Shaping a nanobody against an ATP-dependent RNA helicase

A binder for this site has to cover exposed nonpolar side chains while accommodating the charged groups around them. Burying a nonpolar surface is generally favorable, but taking water away from a charge is costly unless a partner replaces it. The target is an ATP-dependent RNA helicase from Pentapetalae, possibly just one domain of it, and the binder is a 112-residue nanobody. All structures and binding effects described here are predicted by computation, and none was measured in a laboratory.

Target sequence: MDSTDSLNPNRALTDTRFSDLKPPLSRPVLDALTQAGFHHCTPVQATTIPLLCGYKDVAVDAATGSGKTLAFVVPLVEILRRSSSPPKPLQVMGIIISPTRELSSQIYSVAQPFIATLSNFKSVLLVGGVDVKADLKRIEEEGANLLIGTPGRLFDIMERLDILDFRNLEVTDPIS

Starting nanobody: EVQLVESGGGLVQAGGSLRLSCVASGITAISKRMAWYRQPPGNERDWVATILSVNTYYADSVKGRFTVSRDNAKNTLYLQMNSLEPEDTATYYCWDIKNNIWGQGTLVTVSS

Here is the predicted structure of the unmutated complex.
């Protein structure tokens, strides 16, 4: 049985600060967390962020609700930061897949301050509701390094744009 | 050289089933990120299903009827197609997303 702390009955936070996580988060991500008002991890963040930072998986399945968005976005951004150079404009370095347009849009919005810490890194929201040609044209003109969206539109776009490069989009075992 | 070869297509009556196979050669294991697409006659290629390691995703038109799976020991990706409809008529292709390699396609014709 999980007991609620009587001194902080509505607090979902632990005593673990983002700045105390091991391995350490990068300075730009810590600064983005501070600017957004995040200082202490929730239990799931404290457990999940260090674990996911040890992987190299850049294809995120965001099937759960948006309340856990930082637990996936923070390690994804840190994994993407490990690249030694900025990506080329059409080099897809990661994907986030979620089941609904509304959840995908929310993840996209929450992720922006953290994605902005990456140099010359362009994210694109792909959820449908507009003509697919508009998404294609935007990607061709502006680039796309992180795709966030629903499965149908995301995989449709990935196939239609032969110029997209997915060689850096793979799953690897965790770092031991 | 890495090659993907689809098989298992053919003529089937509506309501029937087929299992498509996509066999990879020239590598020790198929990529973790694989997909099935189909091209109906006279139309553009449409997404059918994707497998990313263990997670699977399906187009709305095939959910509940089609199942993508992988046998790593045989270097083979499968598409089990049940309750086939005439609208499923198409050439079916497998795609290795990382390596950007497509198979040659296998034709599925569903008659009413």
């Amino acid at each position: 049985m999980d007991s609620t702390d009587s001194l902080n009955p509505n607090r979902a936070l632990t005593d673990t600060r983002f700045s105390d996580l091991k391995p350490p988060l990068s300075r730009p991500v810590l600064d983005a967390l501070t600017q957004a008002g995040f200082h202490h991890c929730t239990p799931v963040q404290a457990t999940t962020i260090p674990l996911l930072c040890g992987y190299k998986d850049v294809a995120v399945d965001a099937a759960t609700g948006s309340g856990k968005t930082l637990a996936f976005v923070v390690p994804l951004v840190e994994i993407l930061r490990r690249s030694s150079s900025p990506p080329k404009p059409l080099q897809v370095m990661g994907i986030i897949i979620s089941p609904t347009r509304e959840l995908s849009s929310q993840i996209y919005s929450v992720a922006q301050p953290f994605i902005a810490t990456l140099s010359n890194f362009k994210s694109v929201l792909l959820v449908g509701g507009v003509d697919v040609k508009a998404d294609l044209k935007r990607i061709e003109e502006e680039g796309a390094n992180l795709l966030i969206g629903t499965p149908g539109r995301l995989f449709d776009i990935m196939e239609r744009l032969d110029i997209l490069d997915f060689r850096n989009l793979e799953v690897t075992d965790p770092i031991s | 050289e890495v090659q993907l070869v689809e098989s298992g297509g053919g003529l089937v009556q509506a309501g029937g089933s087929l299992r498509l196979s996509c066999v990879a050669s020239g590598i020790t294991a198929i990529s973790k990120r694989m997909a099935w697409y189909r091209q109906p006659p006279g139309n553009e290629r449409d997404w059918v299903a994707t497998i990313l390691s263990v997670n699977t995703y399906y187009a709305d038109s095939v959910k509940g009827r089609f199942t993508v799976s992988r046998d790593n020991a045989k270097n083979t990706l499968y598409l089990q197609m049940n309750s086939l409809e005439p609208e499923d008529t198409a050439t079916y292709y497998c795609w290795d997303i990382k390596n950007n390699i497509w198979g040659q396609g296998t034709l599925v014709t569903v008659s009413s």

Residues are numbered sequentially along each chain, without an antibody numbering scheme. The nanobody meets the target with its three variable loops, CDR1 to CDR3, and with part of its framework. Each design makes one or two swaps in the best design so far and is compared with it. Swaps carry forward only when the design ranks higher.

With K98→D in CDR3, predicted binding is much weaker. The lysine only brushes target F166, R167 and E170, and with aspartate the nanobody has no reliable placement. A negative charge near target E170 may be repulsive, though such light contacts leave the cause uncertain.

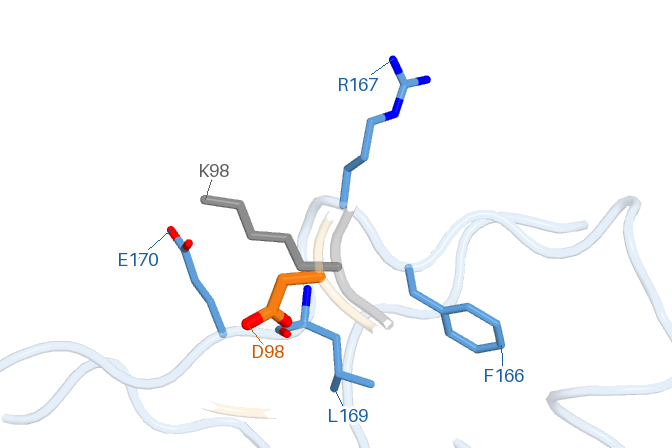
K98→D is overlaid on the earlier pose, with the old side chain gray, the new one orange, and target F166, R167, L169 and E170 blue. Throughout, dashed lines are the polar contacts of just the one model drawn; the description keeps to bonds found in a majority of the models.

Pairing Y57→W in CDR2 with I97→A in CDR3 ranks far lower. Binder Y57 hydrogen-bonds to target D61 and lies against target I97, P151 and F155, while the binder's own I97 touches target F166. The variant's position is uncertain. Tryptophan is bulkier and lacks the hydroxyl, and alanine offers less nonpolar surface, so either could be responsible.

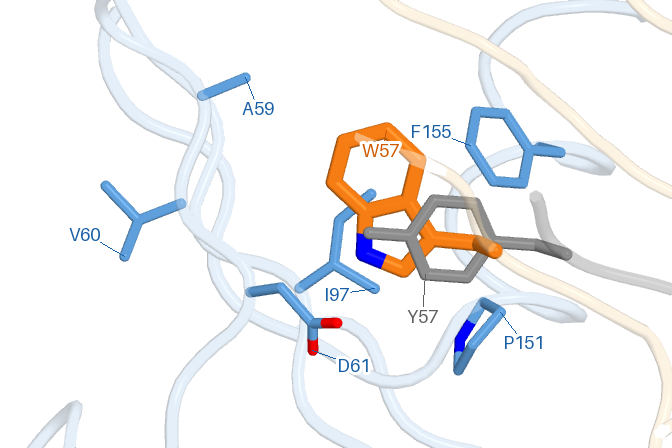
Y57→W is shown among target D61, I97, P151 and F155.

The CDR2 swaps T50→D and Y57→F send computed binding sharply down. Binder T50 and Y57 both rest on target F155, and no dependable pose emerges once they are replaced. Aspartate would put a charge against an aromatic ring, and phenylalanine cannot make the hydrogen bond to target D61. Both costs are plausible.

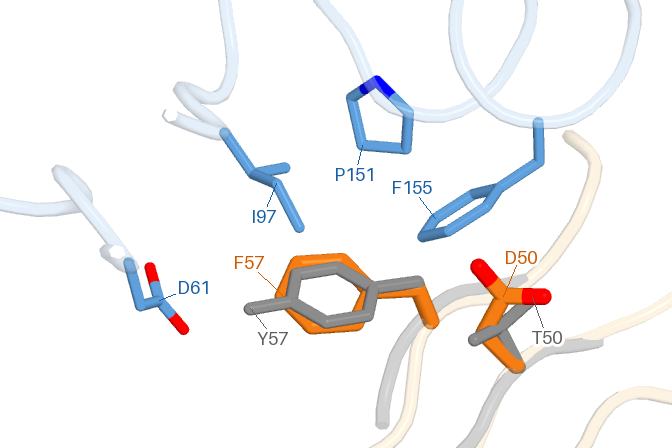
T50→D and Y57→F are overlaid on the earlier pose near target D61 and F155.

When Y57→F comes with W95→N in CDR3, the predicted effect is strongly negative. Binder W95 spreads over target M158 and E159, a stretch of helix that a small, polar asparagine would probably cover poorly. The variant cannot be placed with confidence, and the second swap again obscures the cost of losing the tyrosine hydroxyl.

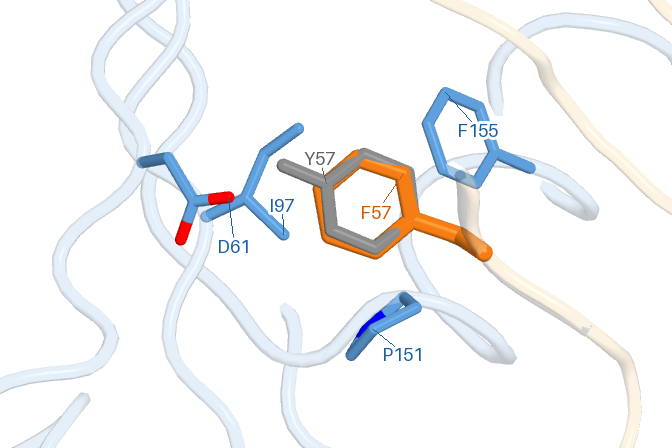
Y57→F is overlaid on the earlier pose beside target D61, I97, P151 and F155.

In CDR1, R33→N greatly decreases predicted affinity. The arginine hydrogen-bonds to the backbone of target L169 and leans on target L169 and V171. Asparagine gives no trustworthy pose. It can form hydrogen bonds, but may lack the carbon surface to suit these two aliphatic neighbors.

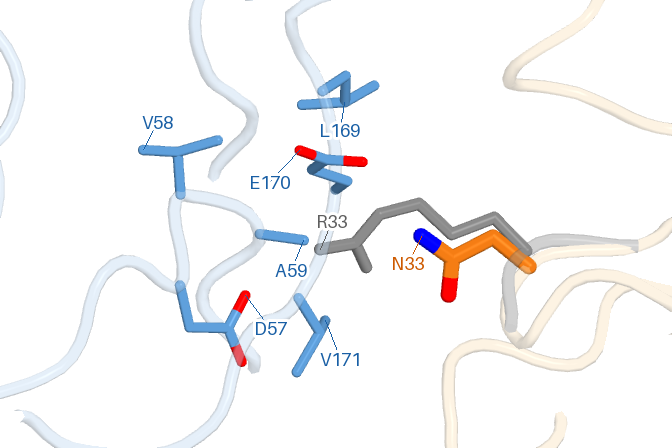
R33→N is overlaid on the earlier pose near target L169, E170 and V171.

At the same position, R33→I greatly increases predicted affinity. Isoleucine keeps the contact with target V171 and gives up those with L169. Binder K98 now lies against target L169 and hydrogen-bonds to its backbone, while binder Y57 loses touch with target F155. Since asparagine also shortens the side chain and removes its charge, the benefit probably comes from isoleucine's nonpolar bulk. This becomes the best design so far.

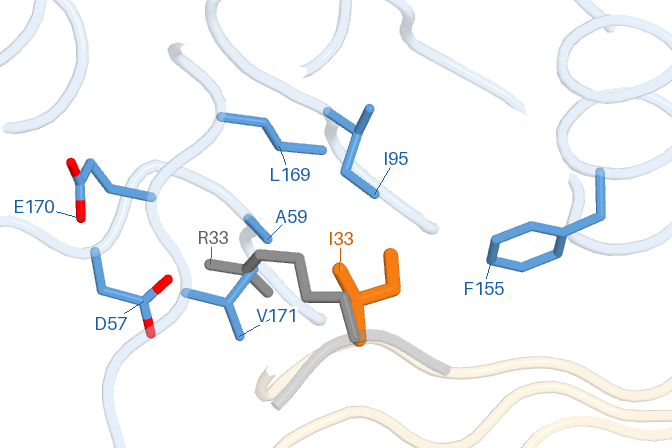
R33→I is shown with target A59, I95, F155, L169 and V171.

A design with I33→A and the CDR2 swap S53→T ranks far lower. Beforehand, binder I33 touches target V171 and binder S53 hydrogen-bonds to target D173. Afterward, the pose is unresolved. Alanine may be too short to cover the valine, or threonine's extra methyl may crowd the aspartate.

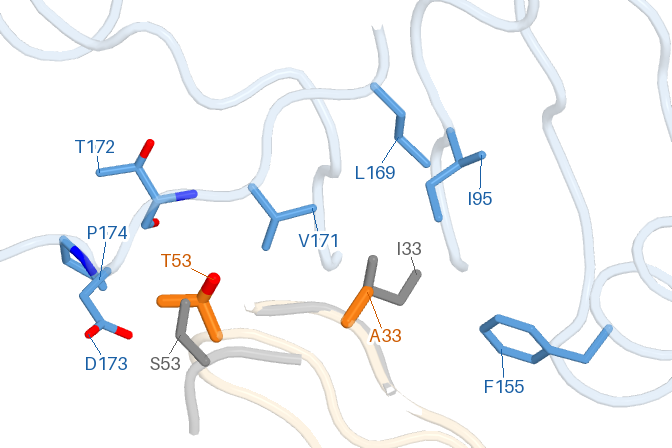
I33→A and S53→T are overlaid on the earlier pose near target L169, V171 and D173.

Together, T50→L and Y57→M make predicted binding much weaker. They replace the threonine on target F155 and the tyrosine that meets target D61, I97 and P151, and no reliable arrangement results. Both new residues are nonpolar, which suggests that shape or the hydrogen bond to D61 matters beyond simple hydrophobicity.

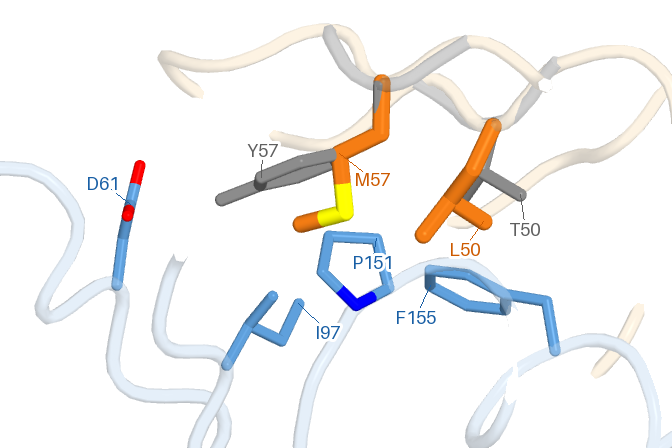
T50→L and Y57→M are overlaid on the earlier pose beside target D61, P151 and F155.

For S53→P with W95→G, computed binding goes down steeply. Proline trades the hydrogen bond to target D173 for contact with target V171. Glycine keeps none of the tryptophan's packing against target M158, E159 and F166, and binder K98 no longer rests on target L169. New contacts from binder V54 to target P174 and binder Y57 to target F155 do not compensate. Losing the large ring is a likely cost, although proline may contribute.

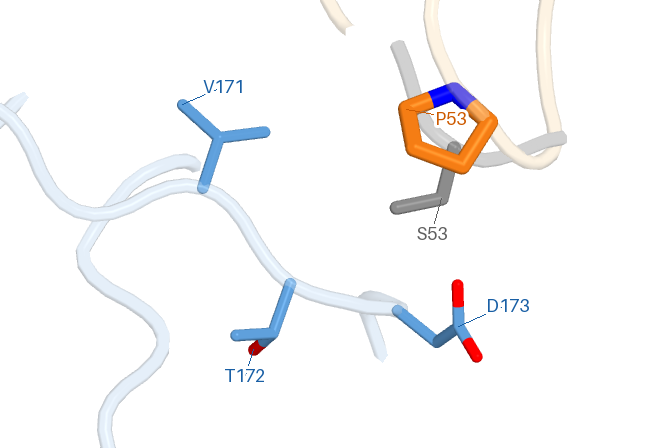
S53→P is shown beside target V171, T172 and D173.

On its own, Y57→R has a large negative predicted effect. Arginine turns the hydrogen bond with target D61 into a salt bridge and still touches target P151, but leaves target I97. Binder L52 picks up that residue and binder I33 reaches target L169, while framework R45 loses its salt bridge to target E159. A charge pair apparently cannot replace a ring that both packs and presents a hydroxyl.

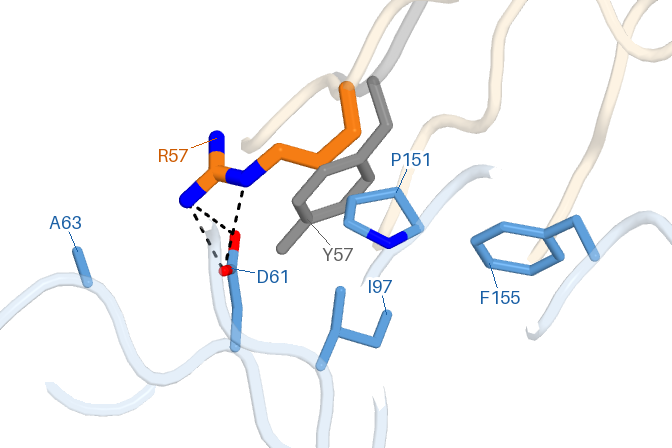
Y57→R is shown with target D61, I97, P151 and F155.

Combining K32→G in CDR1 with V54→E in CDR2 ranks far lower. Binder K32 originally lies on target V171, and binder V54 grazes target D173. The nanobody now shifts, leaving glycine in faint contact with target Q35 and A36 and glutamate without a steady partner. The links from binder R45 to target E159 and binder K98 to target L169 disappear. Lost packing or repulsion from D173 could explain the move.

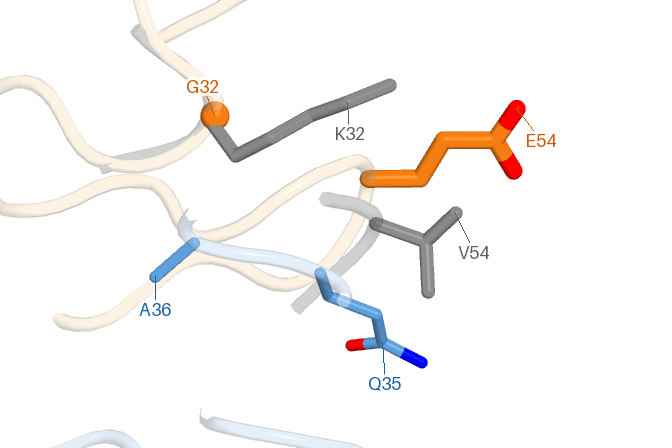
K32→G and V54→E are shown with target Q35 and A36, the old binder overlaid on the new pose.

Predicted affinity for S53→I with I97→H decreases markedly. The serine had hydrogen-bonded to target D173, and binder I97 had covered target M158 and F166. The new pose is too uncertain to read, but both swaps look mismatched: one sets hydrocarbon beside a carboxylate, the other a polar ring on a nonpolar patch.

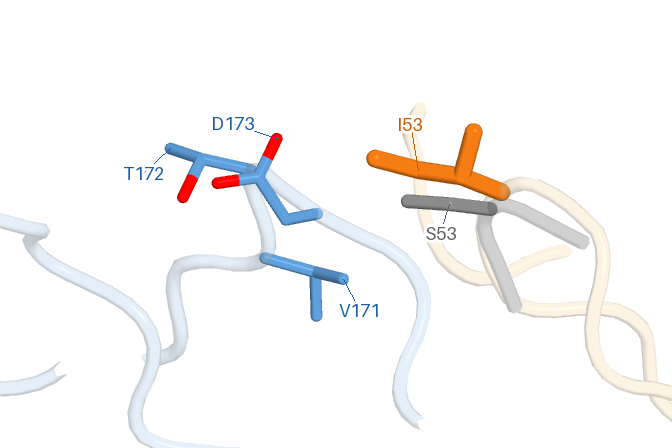
S53→I is shown near target V171, T172 and D173.

The swap T50→V leaves predicted binding about the same. Valine has nearly threonine's shape and also rests on target F155, so the hydroxyl seems dispensable. Binder I33, L52 and S53 gain contacts with target L169, F155 and V171 respectively, while binder Y57 loses target P151. Extra contacts need not improve a design, and T50 stays.

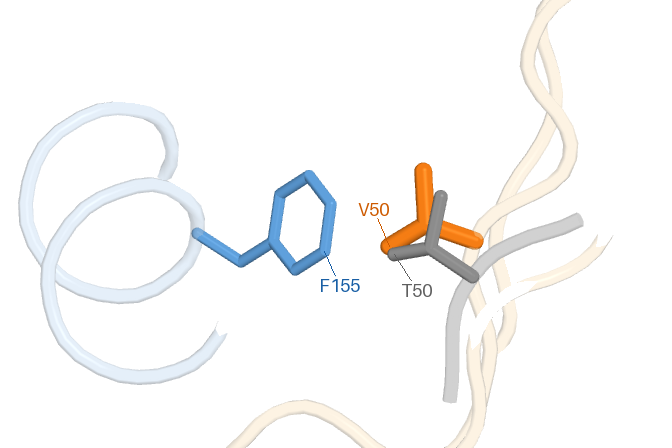
T50→V is shown against target F155.

With L52→I in CDR2, computed binding goes far down. The side chain moves from target V171 to target I97, and binder I97 gains target F155. However, binder R45 loses its salt bridge to target E159, and binder W95 parts from target F166. Branching closer to the backbone may disturb the fit across the interface, even at unchanged size.

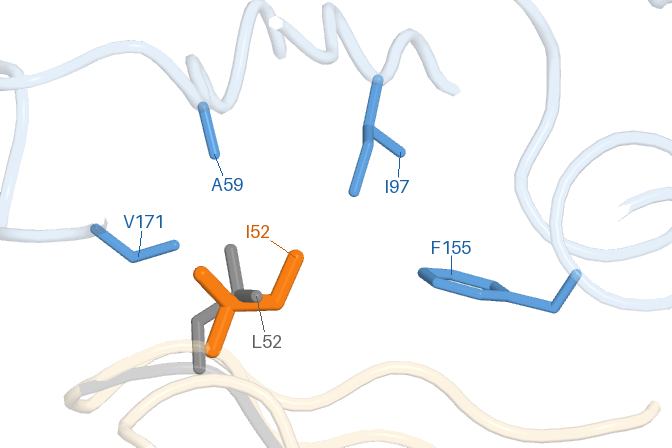
L52→I is shown among target A59, I97, F155 and V171.

Making S53→N and K98→R together gives stronger predicted binding. Asparagine drops serine's hydrogen bond to target D173 and finds no steady partner. Arginine lies along target R167 and hydrogen-bonds to its backbone, replacing lysine's contacts with target L169 and salt bridge to target E170. Binder L52 gains target A59, and binder I33 loses target V171. These exchanges do not clearly explain the gain, and neither swap can take sole credit. Both join I33 in the best design so far.

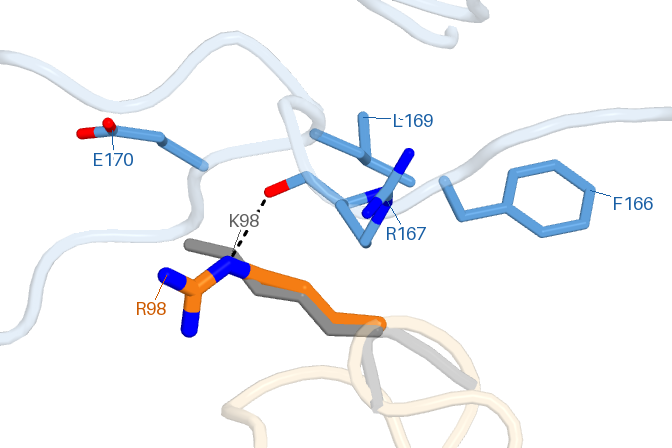
K98→R is shown with target F166, R167, L169 and E170.

The CDR2 pair N55→R and Y57→D ranks far lower. Both original residues hydrogen-bond to target D61, and both bonds vanish. Arginine merely touches D61, while the new aspartate brings a like charge close to it and loses target I97. Binder R45 also loses its salt bridge, and binder R98 its packing on target R167. Binder I33 regains target V171 and binder N53 bonds to the backbone of target T172, but a poorly partnered D61 probably outweighs these gains.

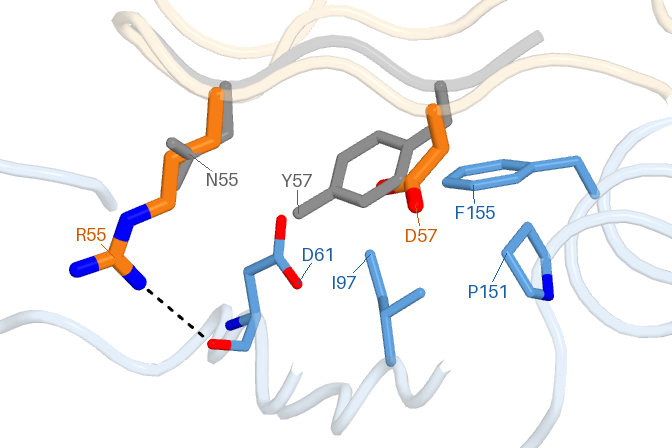
N55→R and Y57→D are shown around target D61, I97, P151 and F155.

For I30→R in CDR1 with N100→K in CDR3, the predicted effect is positive. Position 30 has no lasting target contact before or after. Binder N100 has none either, but lysine forms a salt bridge with target D162, hydrogen-bonds to the backbones of target D162 and L164, and lies against target F166. Binder I33 and N53 gain target V171, and binder I97 moves from target M158 to F155. Lysine's long carbon stem and charged tip suit this loop and offer the likelier explanation, though R30 may contribute. Both swaps are kept.

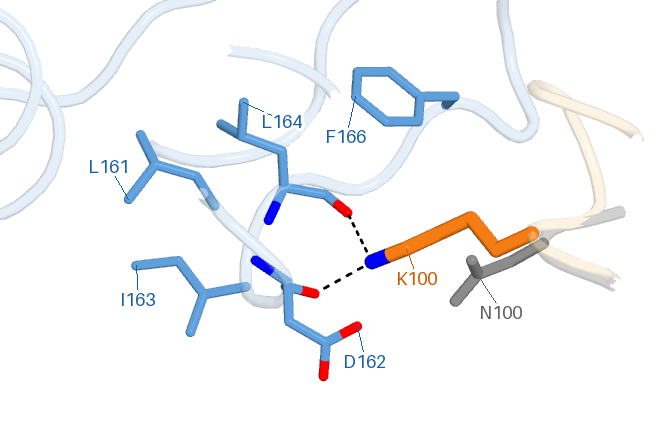
N100→K is shown beside target D162, L164 and F166.

Under K32→S and T50→N, predicted binding is much weaker. Serine loses both the lysine's packing on target V171 and its salt bridge to target D173. Asparagine still touches target F155, but presents a polar amide to the ring. Binder I97 regains target M158, while binder R98 loses its hydrogen bond to target R167. Either swap could contribute to the drop, and neither is kept.

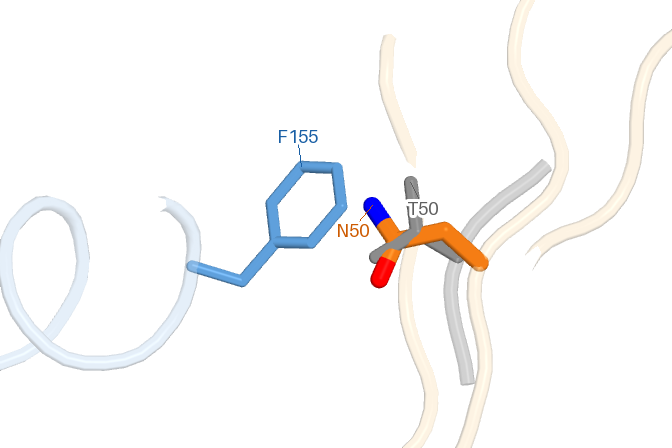
T50→N is shown against target F155.

The best design overall carries I30→R, R33→I, S53→N, K98→R and N100→K. It ranks far higher than the starting nanobody, and its interface is predicted with confidence.

Final nanobody: EVQLVESGGGLVQAGGSLRLSCVASGITARSKIMAWYRQPPGNERDWVATILNVNTYYADSVKGRFTVSRDNAKNTLYLQMNSLEPEDTATYYCWDIRNKIWGQGTLVTVSS

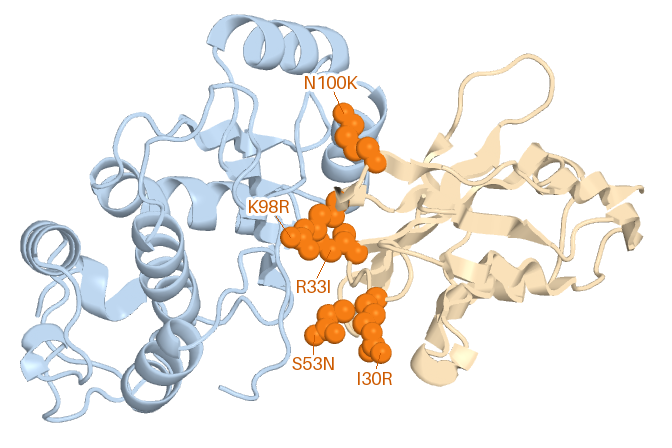
The whole final complex is shown with the target pale blue, the binder pale orange, and side chains that differ from the start as orange spheres.

Against this target, the predictions favor closely fitted packing over the nonpolar residues. Binder position 33 does best with isoleucine against target L169 and V171, the only gain traced to a single swap. Position 50 accepts a small branched residue, threonine or valine, on target F155, and position 52 prefers leucine to isoleucine. Binder W95 and I97 cover target M158, E159, F155 and F166. Framework Y37, W47 and W102 add aromatic contacts, and framework E44 pairs with target R160, although no swap tests these.

Around that packing, the favored design supplies polar partners: binder N55 and Y57 for target D61, binder K32 for target D173, and the long, positive binder R98 and K100 for the target loop from D162 to L169, including its backbone. The predictions argue against aspartate at binder position 98, asparagine at 33 and arginine at 57. With less certainty, because those swaps come in pairs, they also disfavor the other replacements tried for Y57, shrinking binder residues 32, 33, 95 or 97, and placing acidic side chains near target D61, F155 or D173.